# Fitting an antibody to an MTH865 family protein

How do you grip a surface where flexible, oily side chains sit beside charged ones? That is the problem at this site on an MTH865 family protein from Euryarchaeota. Its methionines, valine and isoleucine offer nonpolar surface to cover, while its arginines and glutamate are costly to pull out of water without a suitable partner.

Target sequence: MGNIEEELREQFFEAFSPATYPISNQMDLVPTLPNGMSTRFESGDFSMTVIELSMRLSDKQDFPYETVEDLIEDLIDGMKEKGII

Starting antibody Fv: VH: EVQLQESGPSLVKPSQTLSLTCSVTGDSSNILLWSWIRKFPGNKLEYMGYIYFDGETNYHPSLKSRISITRDTSKNQYYLQLNSVTTEDTATYYCASGDGGVWGAGTTVTVSS VL: DIVLTQSPATLSVTPGDSVSLSCRASQSVGDSLHWYQQKSHESPRLLIKYATTLVSGIPSRFSGSGSGTDFTLSINSVETEDFGMYFCQQDHNGKYTFGGGTKLEIK

Co-folded model of the target and the binder:
């Protein structure tokens, strides 16, 4: 059960750590994604694309982000708040 | 507050290209993708396709050979082109934000000789 | 393609009745199912997002339920302004489709 969060944090780190920080919007992340906004994150029954996450969490992101860790923490917090994980 | 407005011809002849513009005003910085939808006579909706802020597009398979969605970011405008129209393309055309929260008023296009 | 089948096609009711509208997906869409209302001469209006979440500003008599393949929009005590078309729409995996619609009309 807690394994989903750990797996997603790893995937987010791999996907978003190559970006140049600070990032000021979602466009700064796209060049590093394997399939752009259609890049998919999966753990067990969880499966969502960047498009789906971006739309679901649009009110929970607070750009700019100074580090990949700050971005990931807000993503995870937003997902918990929305009941996605 | 975001507002969308469709513009273009109301009458197009068969075999021509239908070209529509969606003009966006207000703060659209949180809108990640932009959609074109049409409503046929008989109240059936068809999702035609979308363009994402990175330029990636996705089209309904039945339209893929005829449709093009593009954007001019400097004008905050989104464009629909539908080639080789027939009378079956007669519909009201809408642009909308991808989350479905904001829609234009729609523009009715008749395809007729 | 994921096909959304809405039933009934037409629902005739008297104001004050409570009703349920069905949307069935041809394969699982998780909770990526949304409900729209479209009145005559108006643009579609989003009512429910992600199966169950009521959109801000939509009256609480509207509610959504279901997940996977079977979804329901419920209207508790229909009001005269509620008559019109209702559509479900899914966006699972970034693929967008609409159901065929249910017409809610006055009896």
């Amino acid at each position: 059960m807690g394994n989903i969060e750990e797996e997603l944090r790893e995937q987010f780190f791999e996907a978003f750590s190559p970006a140049t920080y600070p990032i000021s919007n979602q466009m700064d992340l796209v060049p590093t994604l394997p399939n752009g906004m259609s890049t998919r994150f999966e753990s067990g029954d969880f499966s969502m694309t960047v498009i789906e996450l971006s739309m679901r969490l649009s009110d929970k992101q607070d750009f700019p982000y100074e580090t990949v860790e700050d971005l990931i923490e807000d993503l995870i917090d937003g997902m918990k708040e929305k009941g996605i994980i | 507050e975001v507002q969308l407005q469709e513009s273009g011809p109301s009458l197009v002849k068969p075999s021509q290209t239908l070209s529509l513009t969606c003009s966006v005003t207000g703060d659209s910085s949180n809108i990640l993708l932009w959609s074109w939808i049409r409503k046929f006579p008989g109240n059936k909706l068809e999702y035609m396709g979308y363009i994402y802020f990175d330029g990636e597009t996705n089209y309904h398979p039945s339209l893929k050979s005829r449709i093009s969605i593009t954007r001019d970011t400097s004008k905050n405008q989104y464009y629909l082109q539908l080639n080789s129209v027939t009378t079956e393309d007669t519909a009201t055309y809408y642009c909308a934000s991808g989350d479905g929260g904001v829609w234009g008023a729609g523009t009715t296009v008749t395809v007729s000789s | 393609d994921i096909v959304l089948t809405q039933s009934p096609a037409t629902l005739s009711v008297t104001p004050g009745d409570s009703v349920s509208l069905s949307c069935r997906a041809s394969q699982s869409v998780g909770d990526s199912l949304h409900w729209y209302q479209q009145k005559s001469h108006e643009s579609p209006r989003l009512l429910i997002k992600y199966a169950t979440t009521l959109v801000s500003g939509i009256p609480s008599r509207f509610s959504g339920s279901g997940s996977g393949t079977d979804f329901t929009l419920s209207i508790n005590s229909v009001e005269t302004e509620d008559f019109g078309m209702y559509f479900c729409q899914q966006d699972h995996n970034g693929k967008y489709t609409f159901g065929g619609g249910t017409k809610l009309e006055i009896k």

Numbering runs sequentially along each chain. Antibody residues are marked heavy or light, and all others belong to the target. Every structure here is a computer model, and every effect on binding is calculated from those models rather than measured.

At the start, the heavy chain covers the nonpolar patch around M27, V30, M37, I51 and M55, while the light chain meets R40, E52 and R56. Each design is compared with the parent, the best design so far, and its substitutions carry forward only if it becomes the new parent.

## CDR-H2 and the light-chain contacts with R56

What does heavy F53Y + light D31N do? Prediction: computed binding goes down. In the parent, heavy F53 rests against Q26, M27, V30 and M37, and light D31 in CDR-L1 forms a salt bridge with R56. Adding a hydroxyl or removing the charge could each be costly, but the variant has no reliable pose to inspect.

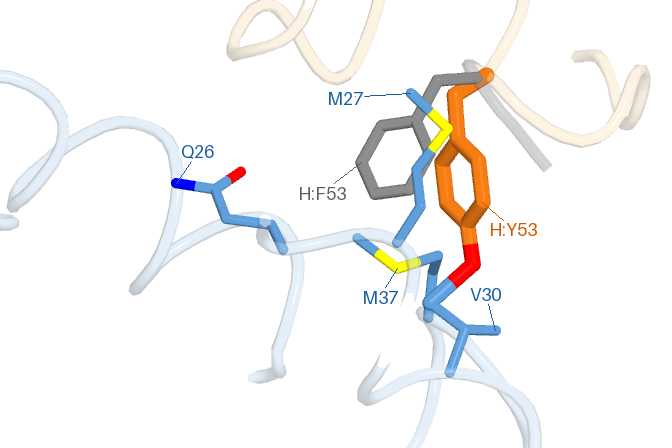
Heavy F53Y beside Q26, M27, V30 and M37, with the old side chain gray, the new one orange and target residues blue. Here and below, any dashes link polar atoms that lie close in one sampled model; only those that persist from model to model count as bonds in the text.

How does heavy L33D + heavy F53V fare? Prediction: the pair destabilizes the modelled complex. Heavy L33 in CDR-H1 normally touches M55, an unpromising neighbor for a carboxylate, and valine has less reach than phenylalanine. Both explanations are inferences, since the new arrangement is uncertain.

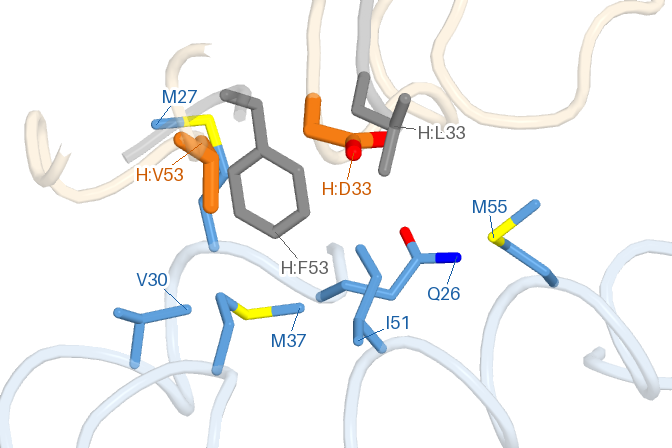
Heavy F53V and heavy L33D with Q26, M27, V30, M37, I51 and M55.

What about heavy F53L + light Y50Q? Prediction: computed affinity falls. Two aromatic rings go at once, one from the nonpolar patch and one from CDR-L2, where light Y50 lies against R56. No dependable pose emerges, and either loss could be responsible.

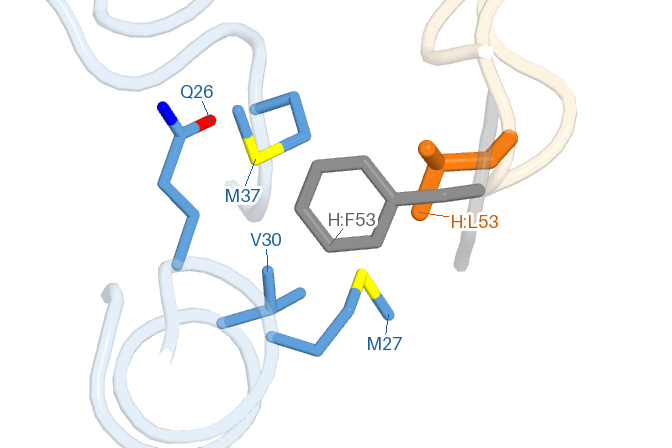
Heavy F53L with Q26, M27, V30 and M37.

Does heavy Y52L + heavy E56L make a difference? Prediction: computed binding stays about level, and the parent stands. Heavy L52 keeps the tyrosine's contacts with M37 and I51, so these do not require a ring. Heavy L56 gives up the glutamate's hydrogen bond to S38 and finds no lasting partner.

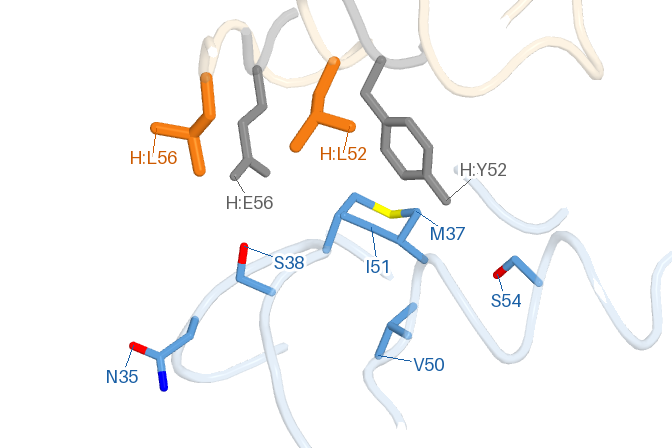
Heavy Y52L and heavy E56L near M37, S38 and I51.

What follows from heavy Y50M + heavy D54M? Prediction: modelled affinity is essentially unchanged, so neither is kept. Heavy Y50 only grazes I51, and its replacement makes no regular contact. Heavy M54 reaches P31 as well as the aspartate's neighbor V30, without a net gain for the pair.

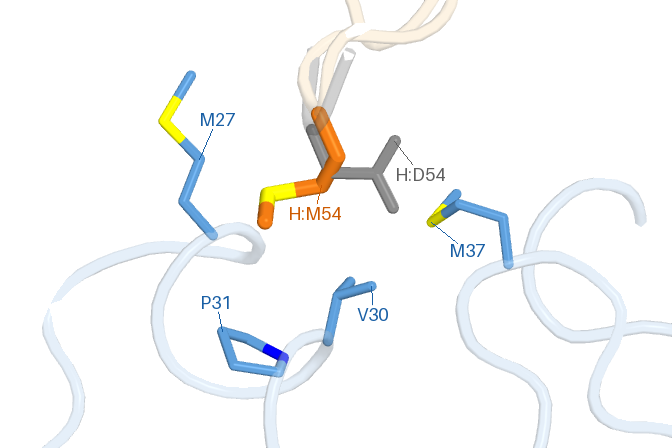
Heavy D54M with M27, V30, P31 and M37.

And heavy Y50S + light Y50P? Prediction: the computed effect is negative. The heavy tyrosine is marginal at I51, whereas the light one lies against R56, and proline may also distort its loop. That makes the light substitution the likelier cause, though the variant cannot be placed reliably.

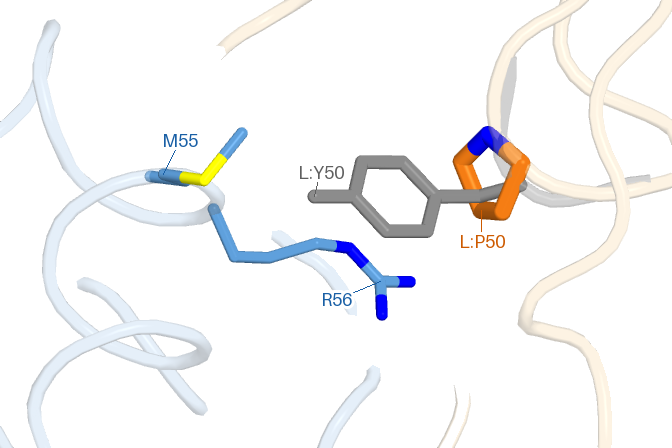
Light Y50P, laid onto the parent's pose, with M55 and R56.

## CDR-L3 and the nonpolar patch

What does light G94D do in CDR-L3? Prediction: computed binding holds about steady, and the parent remains. The glycine hardly reaches E52, while the aspartate makes a backbone hydrogen bond with it, and heavy L32 and heavy L33 both pick up I51. Putting two acids close together may offset those gains.

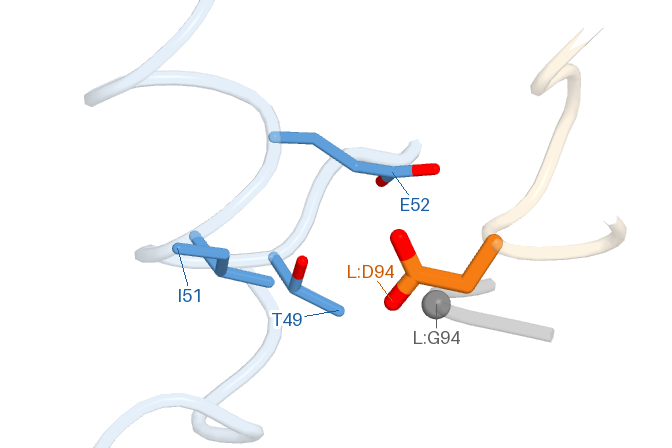
Light G94D with T49, I51 and E52.

How about heavy Y50D + heavy F53R? Prediction: modelled affinity falls. Charges replace both the ring that skims I51 and the ring that covers Q26, M27, V30 and M37. Burying either charge could be expensive, but without a trustworthy pose the cause stays open.

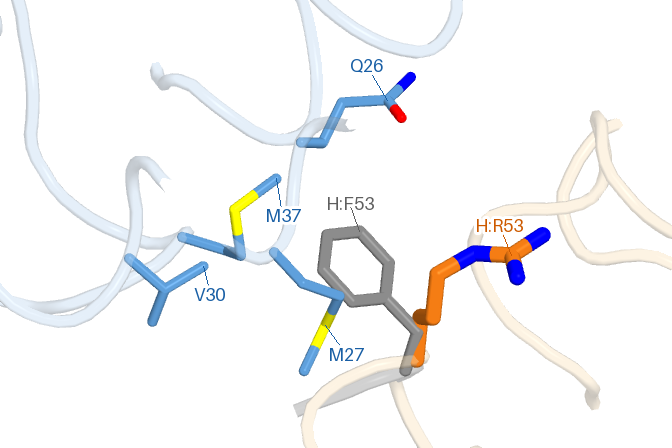
Heavy F53R, laid onto the parent's pose, with Q26, M27, V30 and M37.

What comes of heavy L33M + light G94L? Prediction: computed binding goes up, making this the new parent. Heavy M33 keeps M55 and adds I51, and light L94 lies against E52, which glycine scarcely touched. Heavy L32 gains M37, while light N93 loses its backbone hydrogen bond to E52. Fuller packing is a plausible reason, though neither substitution can be credited alone.

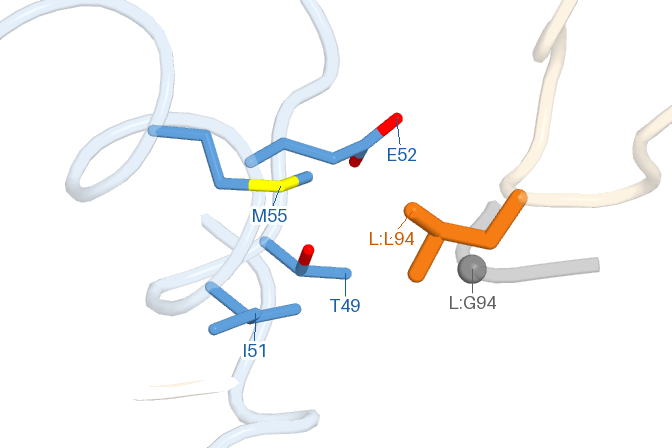
Light G94L with T49, I51, E52 and M55.

## The R56 flank and the M37 loop

What is the effect of light D31E + light K49S? Prediction: it destabilizes the modelled complex. Light E31 preserves the salt bridge to R56. In the framework, light S49 removes a positive charge near K82 and makes no consistent target contact. Both changes look harmless, so the contacts do not explain the loss.

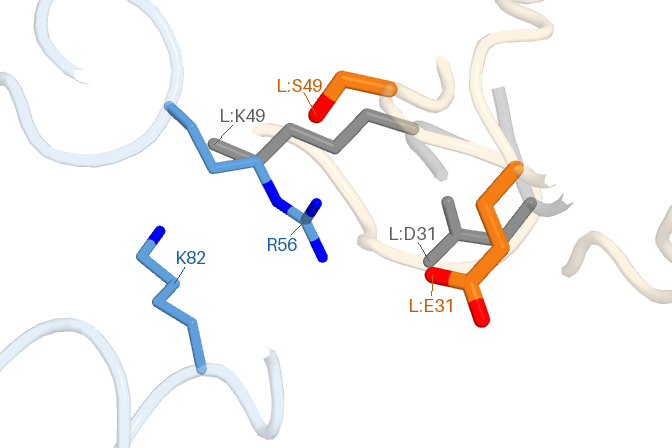
Light D31E and light K49S with R56 and K82.

What does heavy Y52L do by itself? Prediction: computed affinity rises sharply, and this becomes the parent. The leucine holds I51 but lets go of M37. Around it, heavy L32 trades M37 for M55, heavy F53 gains Q26, heavy D54 gains M27, and heavy M33 loses I51. The smaller side chain may let the loops settle better. Its earlier, neutral showing involved both heavy E56L and a different parent, and either could account for the contrast.

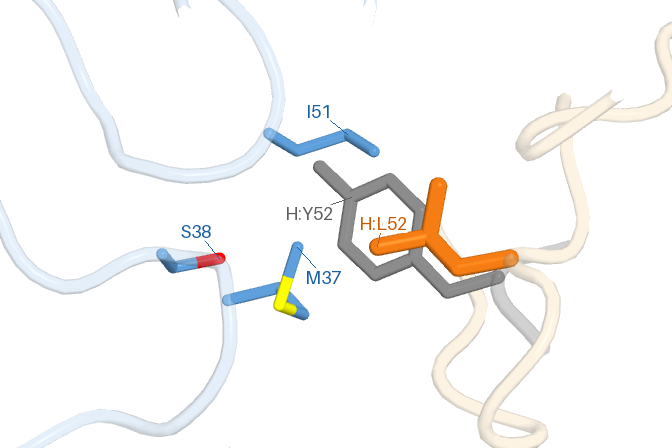
Heavy Y52L with M37, S38 and I51.

How does light Y50A fare? Prediction: computed binding goes down steeply. Alanine only brushes R56, where tyrosine offered a broad face of the kind that suits arginine's flat, charged end. Heavy-chain contacts shift too, with heavy L32 moving from S54 and M55 to M27 and M37. The ring may therefore help position the whole antibody.

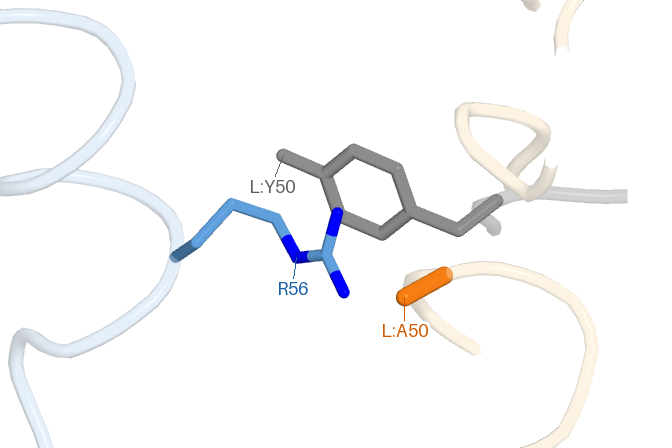
Light Y50A with R56.

What about heavy F53K + heavy E56N? Prediction: the pair stabilizes the modelled complex and is carried forward. Heavy K53 keeps only M27 of the phenylalanine's partners, and heavy N56 swaps the S38 hydrogen bond for glancing contact with N35 through S38. Meanwhile heavy D54 gains a hydrogen bond to the M37 backbone. Heavy L32 and heavy L52 also meet M37, the former leaving Q26, S54 and M55. This closer hold on the target's loop may outweigh the losses.

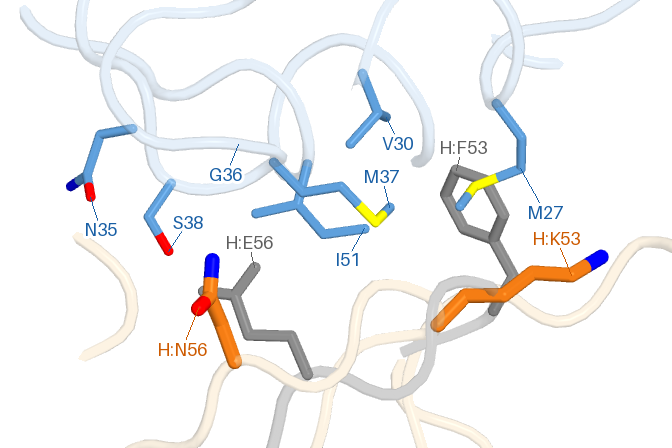
Heavy F53K and heavy E56N near M27, V30 and N35 through S38.

## The heavy-chain loops around I51 and M37

What happens with heavy M33F? Prediction: the computed effect is strongly negative. Phenylalanine keeps M55 and adds I51, which also gains light L94 but loses heavy L32. The contacts alone do not explain such a drop, though a rigid ring may fit poorly where methionine can bend.

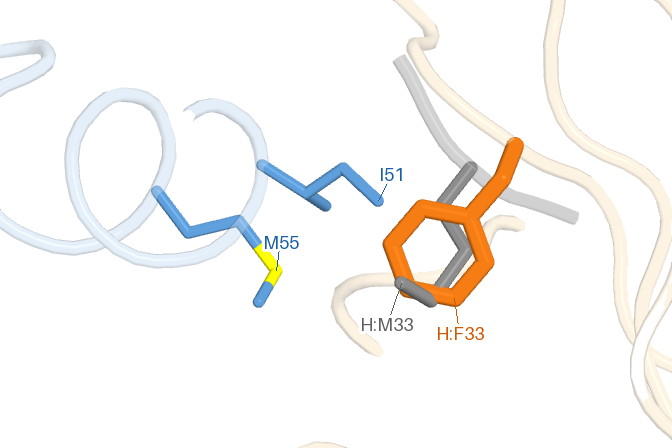
Heavy M33F with I51 and M55.

How does heavy L52I + light Y50S compare? Prediction: modelled affinity falls a long way, with no clear pose. Isoleucine moves the branch point of the side chain facing M37 and I51, and serine removes the ring beside R56. The light Y50A result suggests that losing the ring could suffice, leaving isoleucine's effect unknown.

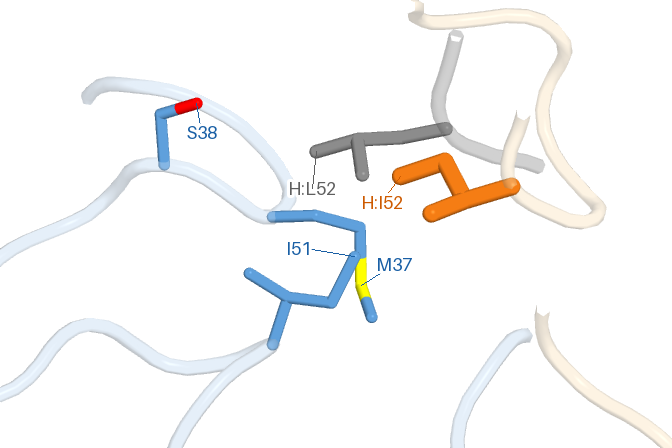
Heavy L52I with M37, S38 and I51.

What does heavy D54M + light Y50W bring? Prediction: it greatly destabilizes the modelled complex. Heavy M54 keeps V30 and adds M27, but loses M37 and the hydrogen bond to its backbone. Light W50 still lies against R56. The missing bond is a likely contributor, although tryptophan's bulk may matter too.

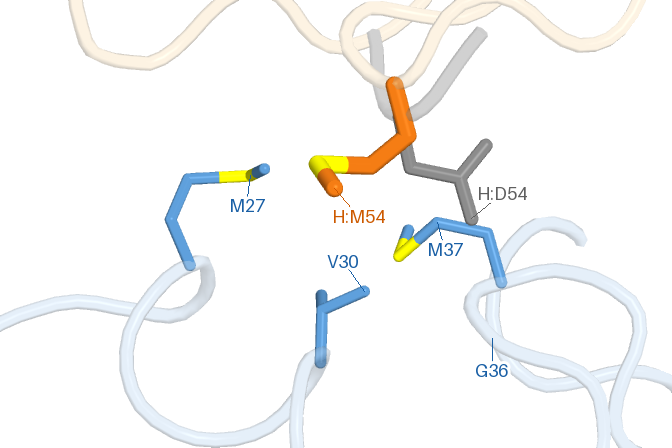
Heavy D54M with M27, V30, G36 and M37.

And heavy D54S alone? Prediction: computed binding goes down sharply. Serine still touches M37 but loses both V30 and the backbone hydrogen bond. Aspartate's longer reach and strong hydrogen-bond acceptors appear to matter here. That fits the earlier tolerance of heavy D54M, in a parent that lacked this bond.

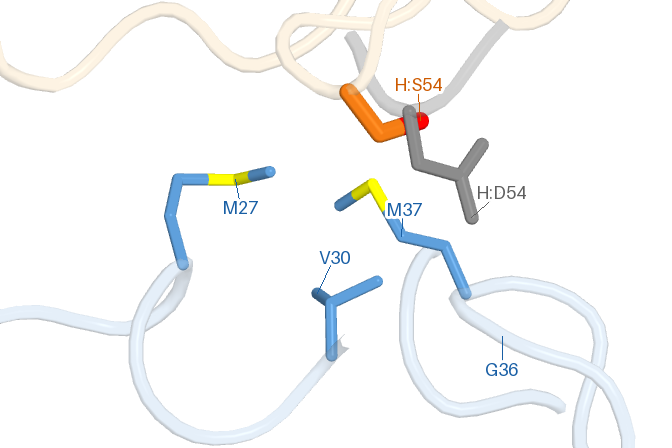
Heavy D54S with M27, V30, G36 and M37.

What results from heavy L32K + heavy K53M? Prediction: modelled affinity falls steeply. Heavy L32 sits against M37 and I51, whereas lysine there only skims Q26, I51 and S54. Heavy M53 keeps M27 and adds M37. Losing the leucine's nonpolar packing seems the likelier cause, but the two are not tested separately.

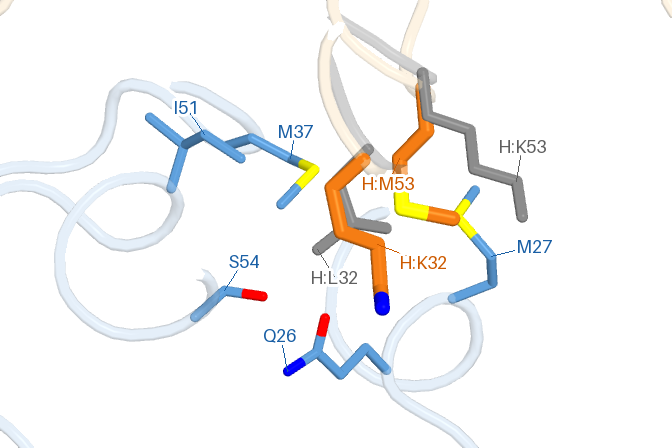
Heavy L32K and heavy K53M with Q26, M27, M37, I51 and S54.

## The whole interface

The best design overall carries heavy L33M + heavy Y52L + heavy F53K + heavy E56N + light G94L. Its predicted binding is far better than the starting antibody's, and its interface is modelled with confidence.

Final sequence: VH: EVQLQESGPSLVKPSQTLSLTCSVTGDSSNILMWSWIRKFPGNKLEYMGYILKDGNTNYHPSLKSRISITRDTSKNQYYLQLNSVTTEDTATYYCASGDGGVWGAGTTVTVSS VL: DIVLTQSPATLSVTPGDSVSLSCRASQSVGDSLHWYQQKSHESPRLLIKYATTLVSGIPSRFSGSGSGTDFTLSINSVETEDFGMYFCQQDHNLKYTFGGGTKLEIK

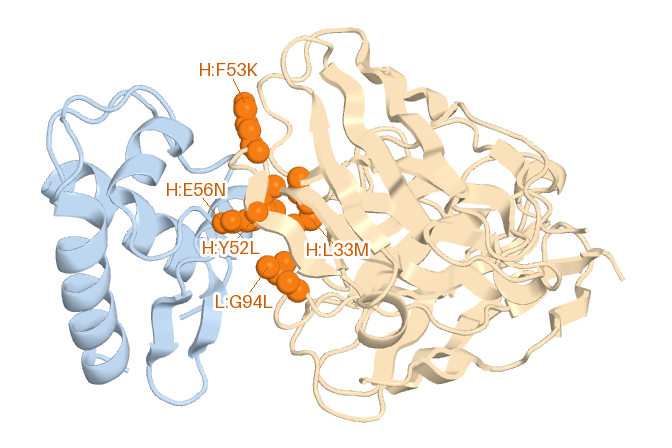
The final complex, with the target pale blue, the antibody pale orange and side chains that differ from the start as orange spheres.

Over M37, I51 and M55, the predictions favor medium-sized, nonaromatic hydrophobic side chains: heavy L32, heavy M33 and heavy L52. Single substitutions show leucine far ahead of tyrosine at heavy 52, and methionine far ahead of phenylalanine at heavy 33. Beside this patch, they favor heavy D54 bonded to the M37 backbone. That bond appears alongside heavy K53 and heavy N56, which are supported only as a pair.

On the charged flank, the favored arrangement gives R56 both an aromatic ring, light Y50, and an acid, light D31, while light L94 lies against E52. The changes that most clearly lower predicted binding are stripping the ring from light 50, adding one at heavy 33 and shortening heavy D54 to serine. Charges at heavy 32 or 33 also look best avoided, though that evidence comes from paired substitutions.